The starting design is an antibody Fv set against an acyl carrier protein from Actinomycetes, lying across a helix and the acidic loop that follows it.

Target: MEAQVRTILREHSGLGNAVRAIGIHDSLWLMGMTSAASVEVMLALESTFGFEFPDSELRHATFASIFSIVRSVRDLTGSVAR

Starting design: VH: EVQLQQSGPVLVKPGASVKISCKASGYNVEYSRHHWVRQSNGKSLEWIGRIFPVAGSTSYKHNFKDKASLTVDKSSSTAYMELHSLTSEDSAVYYCARLRDNYWGQGTTLTVSS VL: QAVVTQESALTTSPGETVTLTCRSSTGAATTNQNVNWVQEKPDHLFTGLIAGTNNRRPGVPARFSGSLIGDKAALTITGAQTEDEAIYFCALLEGPSRVFGGGTKLTVL

Predicted complex (target, then binder):
């Protein structure tokens, strides 16, 4: 999952190849990702992982780091309880 | 409480355009996906398209790309669907919906008759 | 695009448990809660019952539940009532859209 998220960030965040050196807890906002770019990242995440973000997850904290993105996507794409 | 209130029934002649409204309450329309669905007589439900304002993203089913135009007016919290070049085959009940959490408007009956 | 298949009709009796199913041609259960269930009553009255495969909407009676059974989504009515006579549609998430099944007419005798 992390590798797919890094690919999406490389392609859509405006950060490009700098994503290779970003730690999973590093702030994407401080690295220069704009609000407009985060929308492109959000749409790419939905398309790639086959889900929809709820309104409550459309906030700065969700897209603040690779870690927060992976956690949100993992929580939203988890299997239905058996 | 989430509510979706649609405009009333419409009777028009072939070739006309109509604009159906969907007044939303109980949530911020900017962060929601506004879907439109129709049910033709005796048929299953057909997804038409969706507008997602915060994403600046609008998607249509292929066969509705030239039939439907979706907009949202944030100041009135109202989603709109405009239908173009109507034929009798467009006669149906049209719904706005928030499909992620499964809330539906009451439907708008469109009759296209010569 | 996926084809979504439902039983065309089912008959049950008051107090019985009935299960409606929803199958996708693309192989069904996803890693996300992707299935909606909608009730249609006369005249064209749509009530959302279940979102996200198993999440009952507020105000929906507890006798309605959603689940996955093998490669199918399921709507179970535990203790059916005469007022549950309706048409039930399932819908599956596919990209930005939903693909609807043909609907199941439930008769409660």
């Amino acid at each position: 999952m992390e590798a797919q998220v890094r690919t999406i960030l490389r392609e859509h965040s405006g950060l490009g190849n700098a994503v290779r050196a970003i730690g999973i807890h590093d702030s994407l906002w401080l690295m220069g990702m704009t609000s407009a770019a985060s929308v492109e990242v959000m749409l790419a995440l939905e398309s790639t992982f086959g889900f929809e973000f709820p309104d409550s997850e459309l906030r700065h904290a969700t897209f603040a780091s690779i870690f927060s993105i992976v956690r949100s996507v993992r929580d939203l794409t988890g299997s239905v309880a058996r | 409480e989430v509510q979706l209130q649609q405009s009333g029934p419409v009777l028009v002649k072939p070739g006309a355009s109509v604009k159906i409204s969907c007044k939303a309450s109980g949530y911020n329309v900017e962060y929601s996906r506004h879907h439109w669905v129709r049910q033709s007589n005796g048929k299953s439900l057909e997804w038409i398209g969706r507008i997602f304002p915060v994403a600046g993203s609008t998607s249509y089913k292929h066969n509705f790309k030239d039939k439907a135009s979706l907009t949202v007016d944030k100041s009135s919290s109202t989603a709109y669907m405009e239908l173009h070049s109507l034929t009798s085959e467009d006669s149906a009940v049209y719904y706005c919906a928030r499909l992620r959490d499964n809330y539906w408007g009451q439907g708008t009956t469109l009759t296209v008759s010569s | 695009q996926a084809v979504v298949t439902q039983e065309s009709a089912l008959t049950t009796s008051p107090g019985e448990t009935v299960t409606l199913t929803c199958r996708s041609s693309t192989g069904a259960a996803t890693t996300n809660q992707n299935v909606n269930w909608v009730q249609e009553k006369p005249d064209h009255l749509f009530t959302g019952l279940i979102a996200g495969t198993n999440n009952r909407r507020p105000g929906v009676p507890a006798r309605f539940s959603g689940s996955l059974i093998g490669d199918k989504a399921a709507l179970t009515i535990t203790g059916a009532q005469t007022e549950d006579e309706a048409i039930y549609f399932c819908a599956l998430l596919e990209g930005p859209s939903r693909v609807f099944g043909g609907g199941t007419k439930l008769t409660v005798l």

HC and LC mark the binder's heavy and light chains, each numbered sequentially rather than by an antibody scheme. All structures and binding effects here are computed predictions, not measurements.

In the middle of the interface, HC Arg33 forms salt bridges with target Glu46 and Glu52. LC Arg98 also pairs with Glu52, HC Arg100 hydrogen-bonds to its backbone, and HC Ser32 hydrogen-bonds to target Asp55. On one flank, HC Tyr31, Phe52 and Ala55 between them cover target Met42, Leu43 and Leu58. On the other, the light chain rests on target Phe51, Thr77 and Val80. This design is the first reference, the one to beat.

## Trial 1: HC 101

HC Asp101→Glu should make binding tighter. The aspartate, in CDR-H3, has no lasting contact with the target, whereas the glutamate lies against target Asp55 and hydrogen-bonds to its backbone. This brings two negative charges close together, but the contact afforded by one extra methylene apparently outweighs the repulsion. The variant becomes the reference.

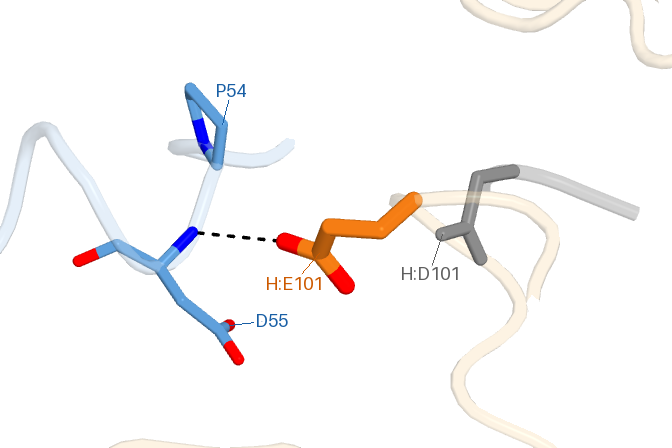
HC Asp101→Glu beside target Pro54 and Asp55, with the old side chain gray, the new one orange and target residues blue. Only one of the repeated predictions is pictured each time, with dashes for its possible hydrogen bonds; the text counts only contacts that most of the models share.

## Trial 2: HC 32, LC 34 and 95

With HC Ser32→Tyr/LC Asn34→Tyr/LC Gly95→Asn, predicted affinity falls far below the reference. In CDR-H1, HC Tyr32 leans on target Asp55 without the serine's hydrogen bond, and HC Glu101 loses its bond to that residue too. LC Tyr34 finds no stable partner, and two light-chain contacts with target Val80 disappear. LC Asn95 and Asn32 gain hydrogen bonds to the target backbone, evidently too little to compensate. The loosened hold on Asp55 is a plausible cause, though the three mutations cannot be separated.

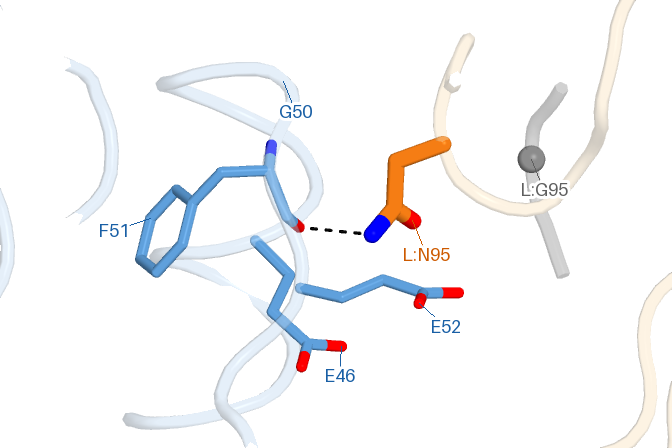
LC Gly95→Asn with target Glu46, Gly50, Phe51 and Glu52.

## Trial 3: HC 32 and 33, LC 33

For HC Ser32→Lys/HC Arg33→Tyr/LC Gln33→Lys, the modelled interface binds much worse. HC Tyr33 hydrogen-bonds to target Glu46 and the Ser47 backbone, but a neutral ring cannot replace the arginine's two salt bridges. HC Lys32 does not engage target Asp55, despite its complementary charge. The Fv adopts a different pose, in which LC Lys33 only grazes target Asp55 and Ser56, so this says little about what that lysine would do in the original one.

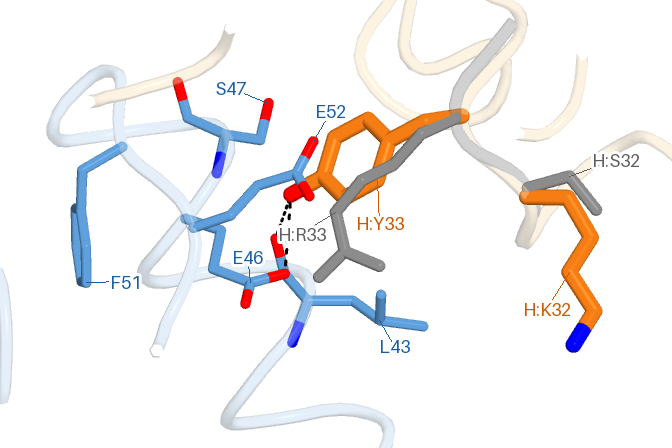
HC Arg33→Tyr and Ser32→Lys with target Leu43, Glu46, Ser47, Phe51 and Glu52, the old binder overlaid on the new pose.

## Trial 4: HC 31

Evaluated alone, HC Tyr31→Thr is predicted to hurt binding. In the reference this CDR-H1 tyrosine now only brushes target Asp55 and Leu58, and threonine does the same, while HC Phe52 gains a contact with target Leu43. The contacts do not explain the loss, and the tyrosine stays.

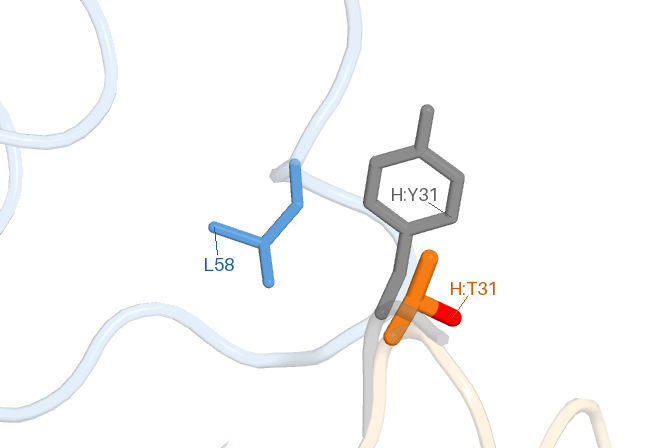
HC Tyr31→Thr near target Leu58.

## Trial 5: LC 98

The complex with LC Arg98→Gly is expected to bind far less tightly than the reference. The mutation removes a salt bridge from CDR-L3 to target Glu52, and the variant has no reliably placed pose from which to read new contacts. I infer that a side chain reaching Glu52 from here helps seat the Fv, although glycine may also loosen the loop itself.

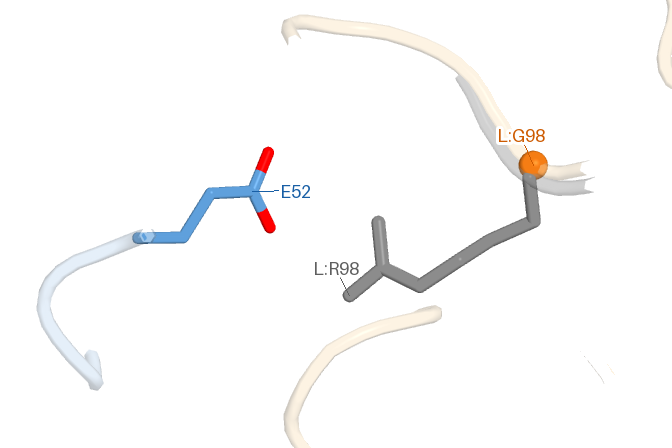
LC Arg98→Gly beside target Glu52, with the variant overlaid on the earlier design's pose.

## Trial 6: LC 28

The likely effect of LC Ala28→Asp is that binding gets neither stronger nor weaker. Neither residue makes a steady contact from this part of CDR-L1, so the added charge is presumably too remote to matter. The reference keeps its alanine.

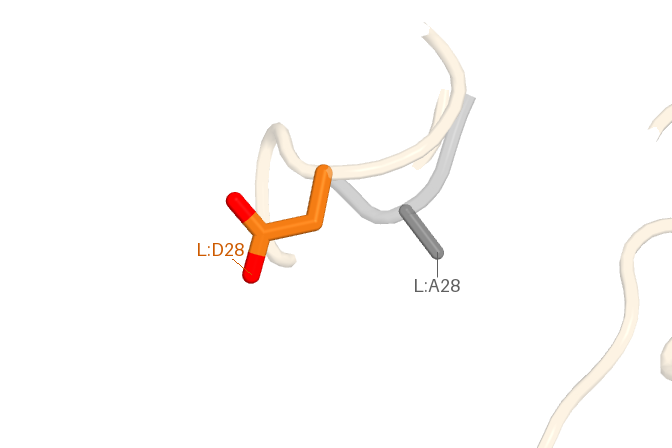
LC Ala28→Asp, with no target residue near enough to draw.

## Trial 7: LC 34

Introducing LC Asn34→Trp should weaken binding. The asparagine, in CDR-L1, just skims target Gly50 and Phe51, while the indole reaches target Val80. A few contacts form elsewhere, but LC Thr53 comes off Val80 and HC Glu101 lets go of target Asp55 altogether. Tyrosine here in trial 2 came with similar losses, which suggests that a large ring disturbs the fit across the interface.

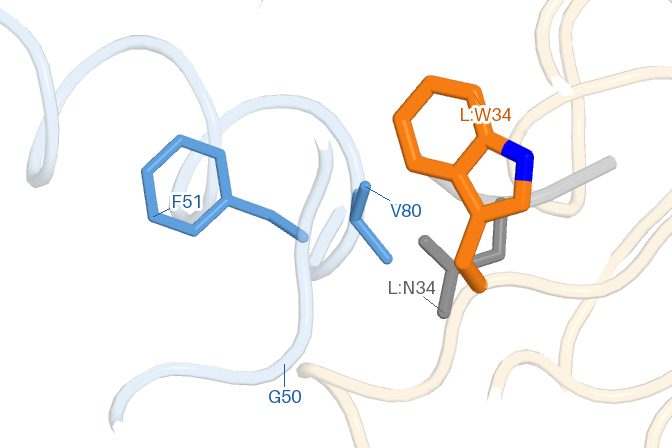
LC Asn34→Trp with target Gly50, Phe51 and Val80.

## Trial 8: HC 54, LC 94 and 95

With HC Val54→Leu/LC Glu94→Gln/LC Gly95→Leu, computed affinity rises above the reference. In CDR-H2, the valine hardly reaches target Val39, but the longer leucine packs against both Val39 and Leu58, a good hydrophobic match. In CDR-L3, LC Leu95 lies against target Glu46 and Glu52, where glycine offered almost nothing. LC 94 makes no steady contact either way, though shedding its negative charge may suit an acidic surface.

The added packing probably outweighs the loss of two light-chain contacts with target Val80, but no one mutation can take the credit. All three enter the new reference.

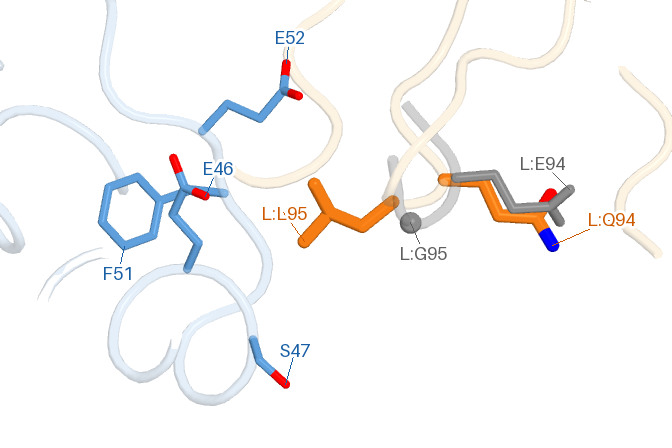
LC Gly95→Leu and Glu94→Gln with target Glu46, Ser47, Phe51 and Glu52.

## Trial 9: HC 33 and 101, LC 95

For HC Arg33→Asn/HC Glu101→Asn/LC Leu95→Thr, the interface is predicted to bind far worse. HC Arg33 by now forms salt bridges with target Glu46, Glu52 and Asp55, and the short, neutral asparagine holds none of them. HC Asn101 scarcely meets Asp55, and LC Thr95 sits on target Glu46 and Ser47, away from Glu52. The pose shifts, and HC Arg100 loses its bond to the Glu52 backbone. Losing the central arginine is the likeliest cause, though it is not isolated.

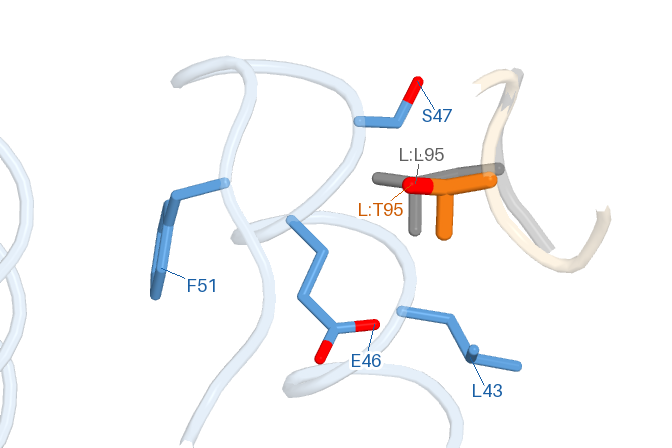
LC Leu95→Thr with target Leu43, Glu46, Ser47 and Phe51, the old binder overlaid on the new pose.

## Trial 10: HC 32 and 52, LC 95

The combination HC Ser32→Gly/HC Phe52→Tyr/LC Leu95→Ile hurts modelled binding badly. Glycine gives up the hydrogen bond to target Asp55, and HC Tyr52 keeps target Met42 but trades Leu58 for Val39. LC Ile95 touches more of the target than leucine does, adding Ser47, Gly50 and Phe51. Yet HC Arg33, though unmutated, loses its salt bridges to target Glu52 and Asp55. Broader packing seems a poor exchange for those polar contacts.

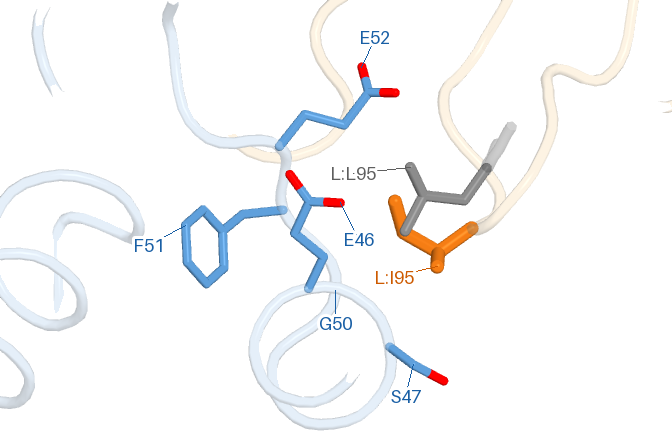
LC Leu95→Ile with target Glu46, Ser47, Gly50, Phe51 and Glu52.

## Trial 11: HC 54

The HC Leu54→Gly complex should bind much less tightly than the reference. This position loses its packing against target Val39 and Leu58, and HC Arg33 loses its salt bridge to target Asp55. Neighbouring HC Ala55 picks up Val39, but a methyl group is apparently no substitute. This single mutation argues for a hydrophobic side chain at HC 54, although it does not show how much leucine gains over valine.

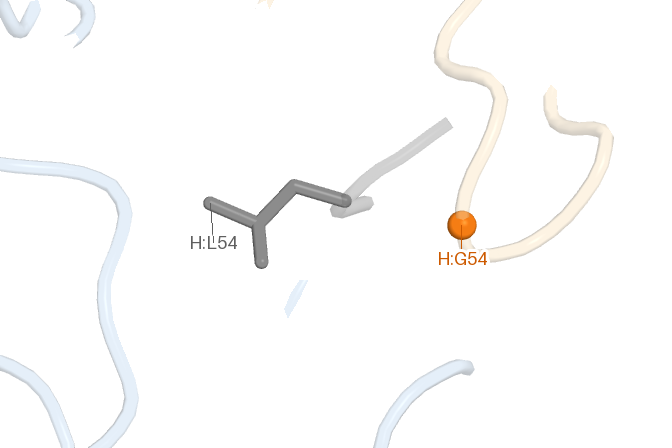
HC Leu54→Gly, with the old binder overlaid on the new pose and no target residue near enough to draw.

## Trial 12: HC 52, LC 93 and 95

Under HC Phe52→Leu/LC Leu93→Tyr/LC Leu95→Met, binding is likely to get weaker. HC Leu52 leaves target Met42 for Val39, which HC Leu54 in turn vacates. LC Tyr93 preserves the packing on target Phi51 and Glu52 and adds a hydrogen bond to Glu46, but LC Met95 moves off both glutamates onto target Ser47. HC Arg33 and Ala55 also gain contacts, so the balance is hard to read. The packing surrendered by the old residues may simply fit better.

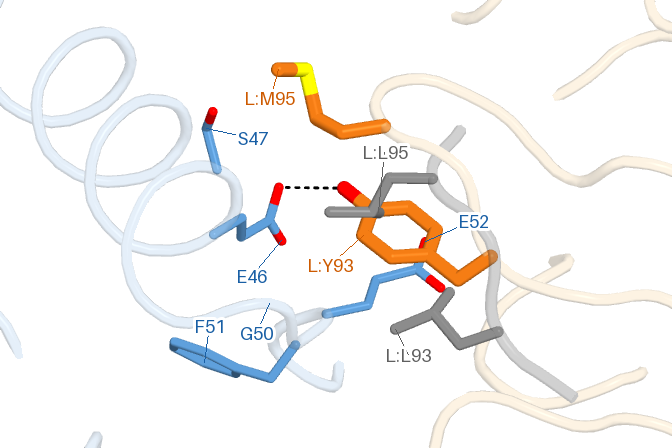
LC Leu93→Tyr and Leu95→Met with target Glu46, Ser47, Gly50, Phe51 and Glu52.

## Trial 13: HC 31, LC 33 and 98

Adding HC Tyr31→Leu/LC Gln33→Lys/LC Arg98→Tyr should tighten binding. Where the glutamine has no steady contact, LC Lys33 hydrogen-bonds to the backbone of target Asp75 and lies along Leu76, Gly78 and Val80. Lysine suits this helix end, offering an amine to the backbone and a long aliphatic stem to the nonpolar residues.

LC Tyr98 holds target Glu52 by a hydrogen bond, while HC Arg50 supplies a new salt bridge to it. Unlike glycine in trial 5, tyrosine keeps a grip here, so the charge at LC 98 appears replaceable. HC Leu31 remains peripheral, and a few contacts lapse, including the bridge from HC Arg33 to target Asp55. The mutations are not tested separately, and all three pass into the reference.

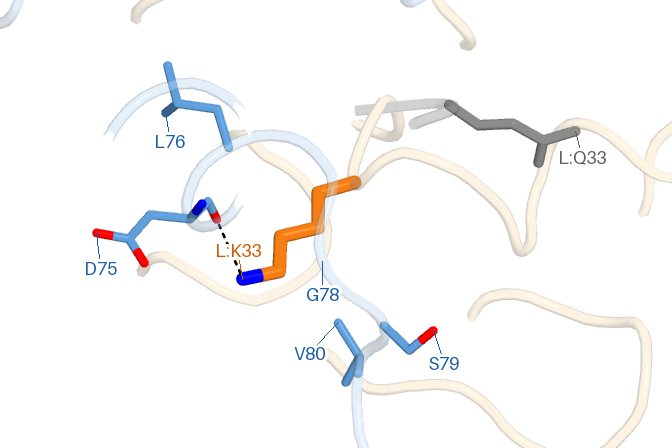
LC Gln33→Lys with target Asp75, Leu76, Gly78, Ser79 and Val80, the old binder overlaid on the new pose.

## Trial 14: LC 33, 34 and 96

With LC Lys33→Pro/LC Asn34→Asp/LC Pro96→Asn, predicted affinity drops steeply. Proline touches target Phe51 and Thr77 but gives up all the lysine's contacts. LC Asp34 exchanges a backbone hydrogen bond at target Gly50 for one at Glu52, bringing a negative charge to an acidic loop, and LC Asn96 finds no partner. LC Asn32 also loses target Thr77 and its bonds to the Phe49 and Gly50 backbone. Disruption of CDR-L1 as a whole is the probable explanation.

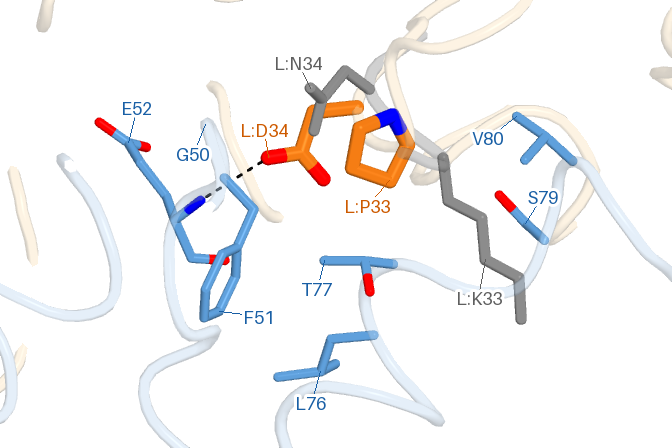
LC Lys33→Pro and Asn34→Asp with target Gly50, Phe51, Glu52, Leu76, Thr77, Ser79 and Val80.

## Trial 15: HC 32

For HC Ser32→Asp, the computed interface binds far worse. The hydrogen bond to target Asp55 goes, as does the salt bridge from HC Arg50 to target Glu52. A carboxylate cannot donate that hydrogen bond and may repel Asp55. Tyrosine, lysine and glycine also lose the bond, in variants that all fare badly, so the common factor seems to be the missing serine hydroxyl.

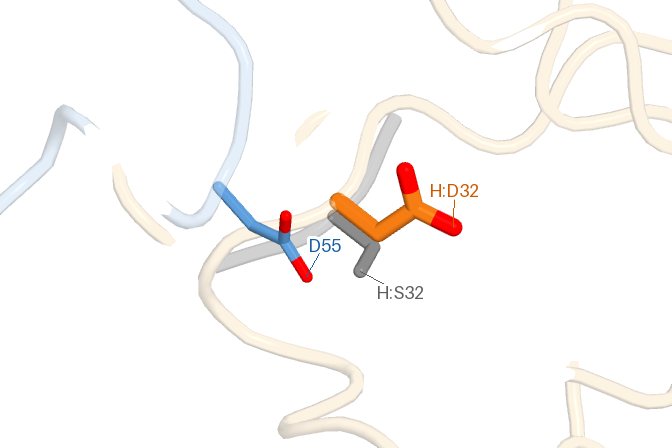
HC Ser32→Asp beside target Asp55.

## The final design

The best design overall is that of trial 13, predicted to bind far better than the start, with a confidently modelled interface. It carries HC Tyr31→Leu/Val54→Leu/Asp101→Glu and LC Gln33→Lys/Glu94→Gln/Gly95→Leu/Arg98→Tyr.

Final design: VH: EVQLQQSGPVLVKPGASVKISCKASGYNVELSRHHWVRQSNGKSLEWIGRIFPLAGSTSYKHNFKDKASLTVDKSSSTAYMELHSLTSEDSAVYYCARLRENYWGQGTTLTVSS VL: QAVVTQESALTTSPGETVTLTCRSSTGAATTNKNVNWVQEKPDHLFTGLIAGTNNRRPGVPARFSGSLIGDKAALTITGAQTEDEAIYFCALLQLPSYVFGGGTKLTVL

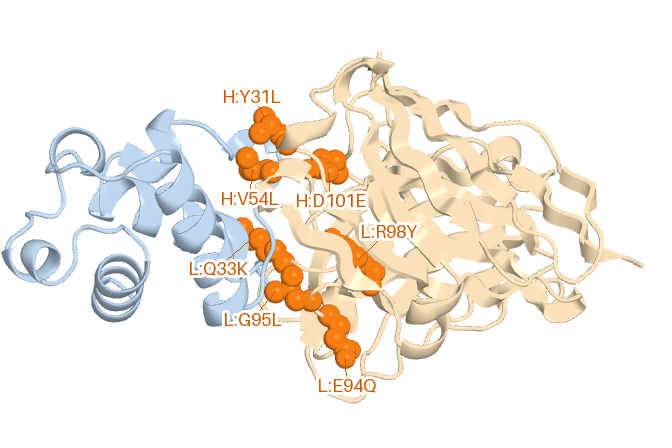
The whole final complex, with the target pale blue, the binder pale orange and side chains that differ from the start as orange spheres.

## What the target wants

The predictions favor positive charges and hydrogen-bond donors around the target's acidic centre. HC Arg33, Arg50 and Arg100, with a long donor such as tyrosine or arginine at LC 98, hold target Glu52, and HC Arg33 also takes Glu46. Target Asp55 is best met by the small hydroxyl of HC Ser32, alongside a salt bridge from HC Arg98 and a glutamate at HC 101 long enough to reach its backbone.

On the flanks, the models favor hydrophobic HC Phe52, Leu54 and Ala55 against target Met42, Val39 and Leu43, and leucines at LC 93 and 95 over the loop from Gly50 to Glu52. They also favor CDR-L1 bonding to the target backbone through LC Asn32, Lys33 and Asn34, though several of these preferences rest on combined mutations.

They argue against replacing HC Ser32 or Arg33, cutting HC 54 or LC 98 back to glycine, shrinking HC 31 to threonine, or putting a large ring at LC 34. Extra contacts at the edge tend not to pay when they loosen the hold on target Glu52 and Asp55.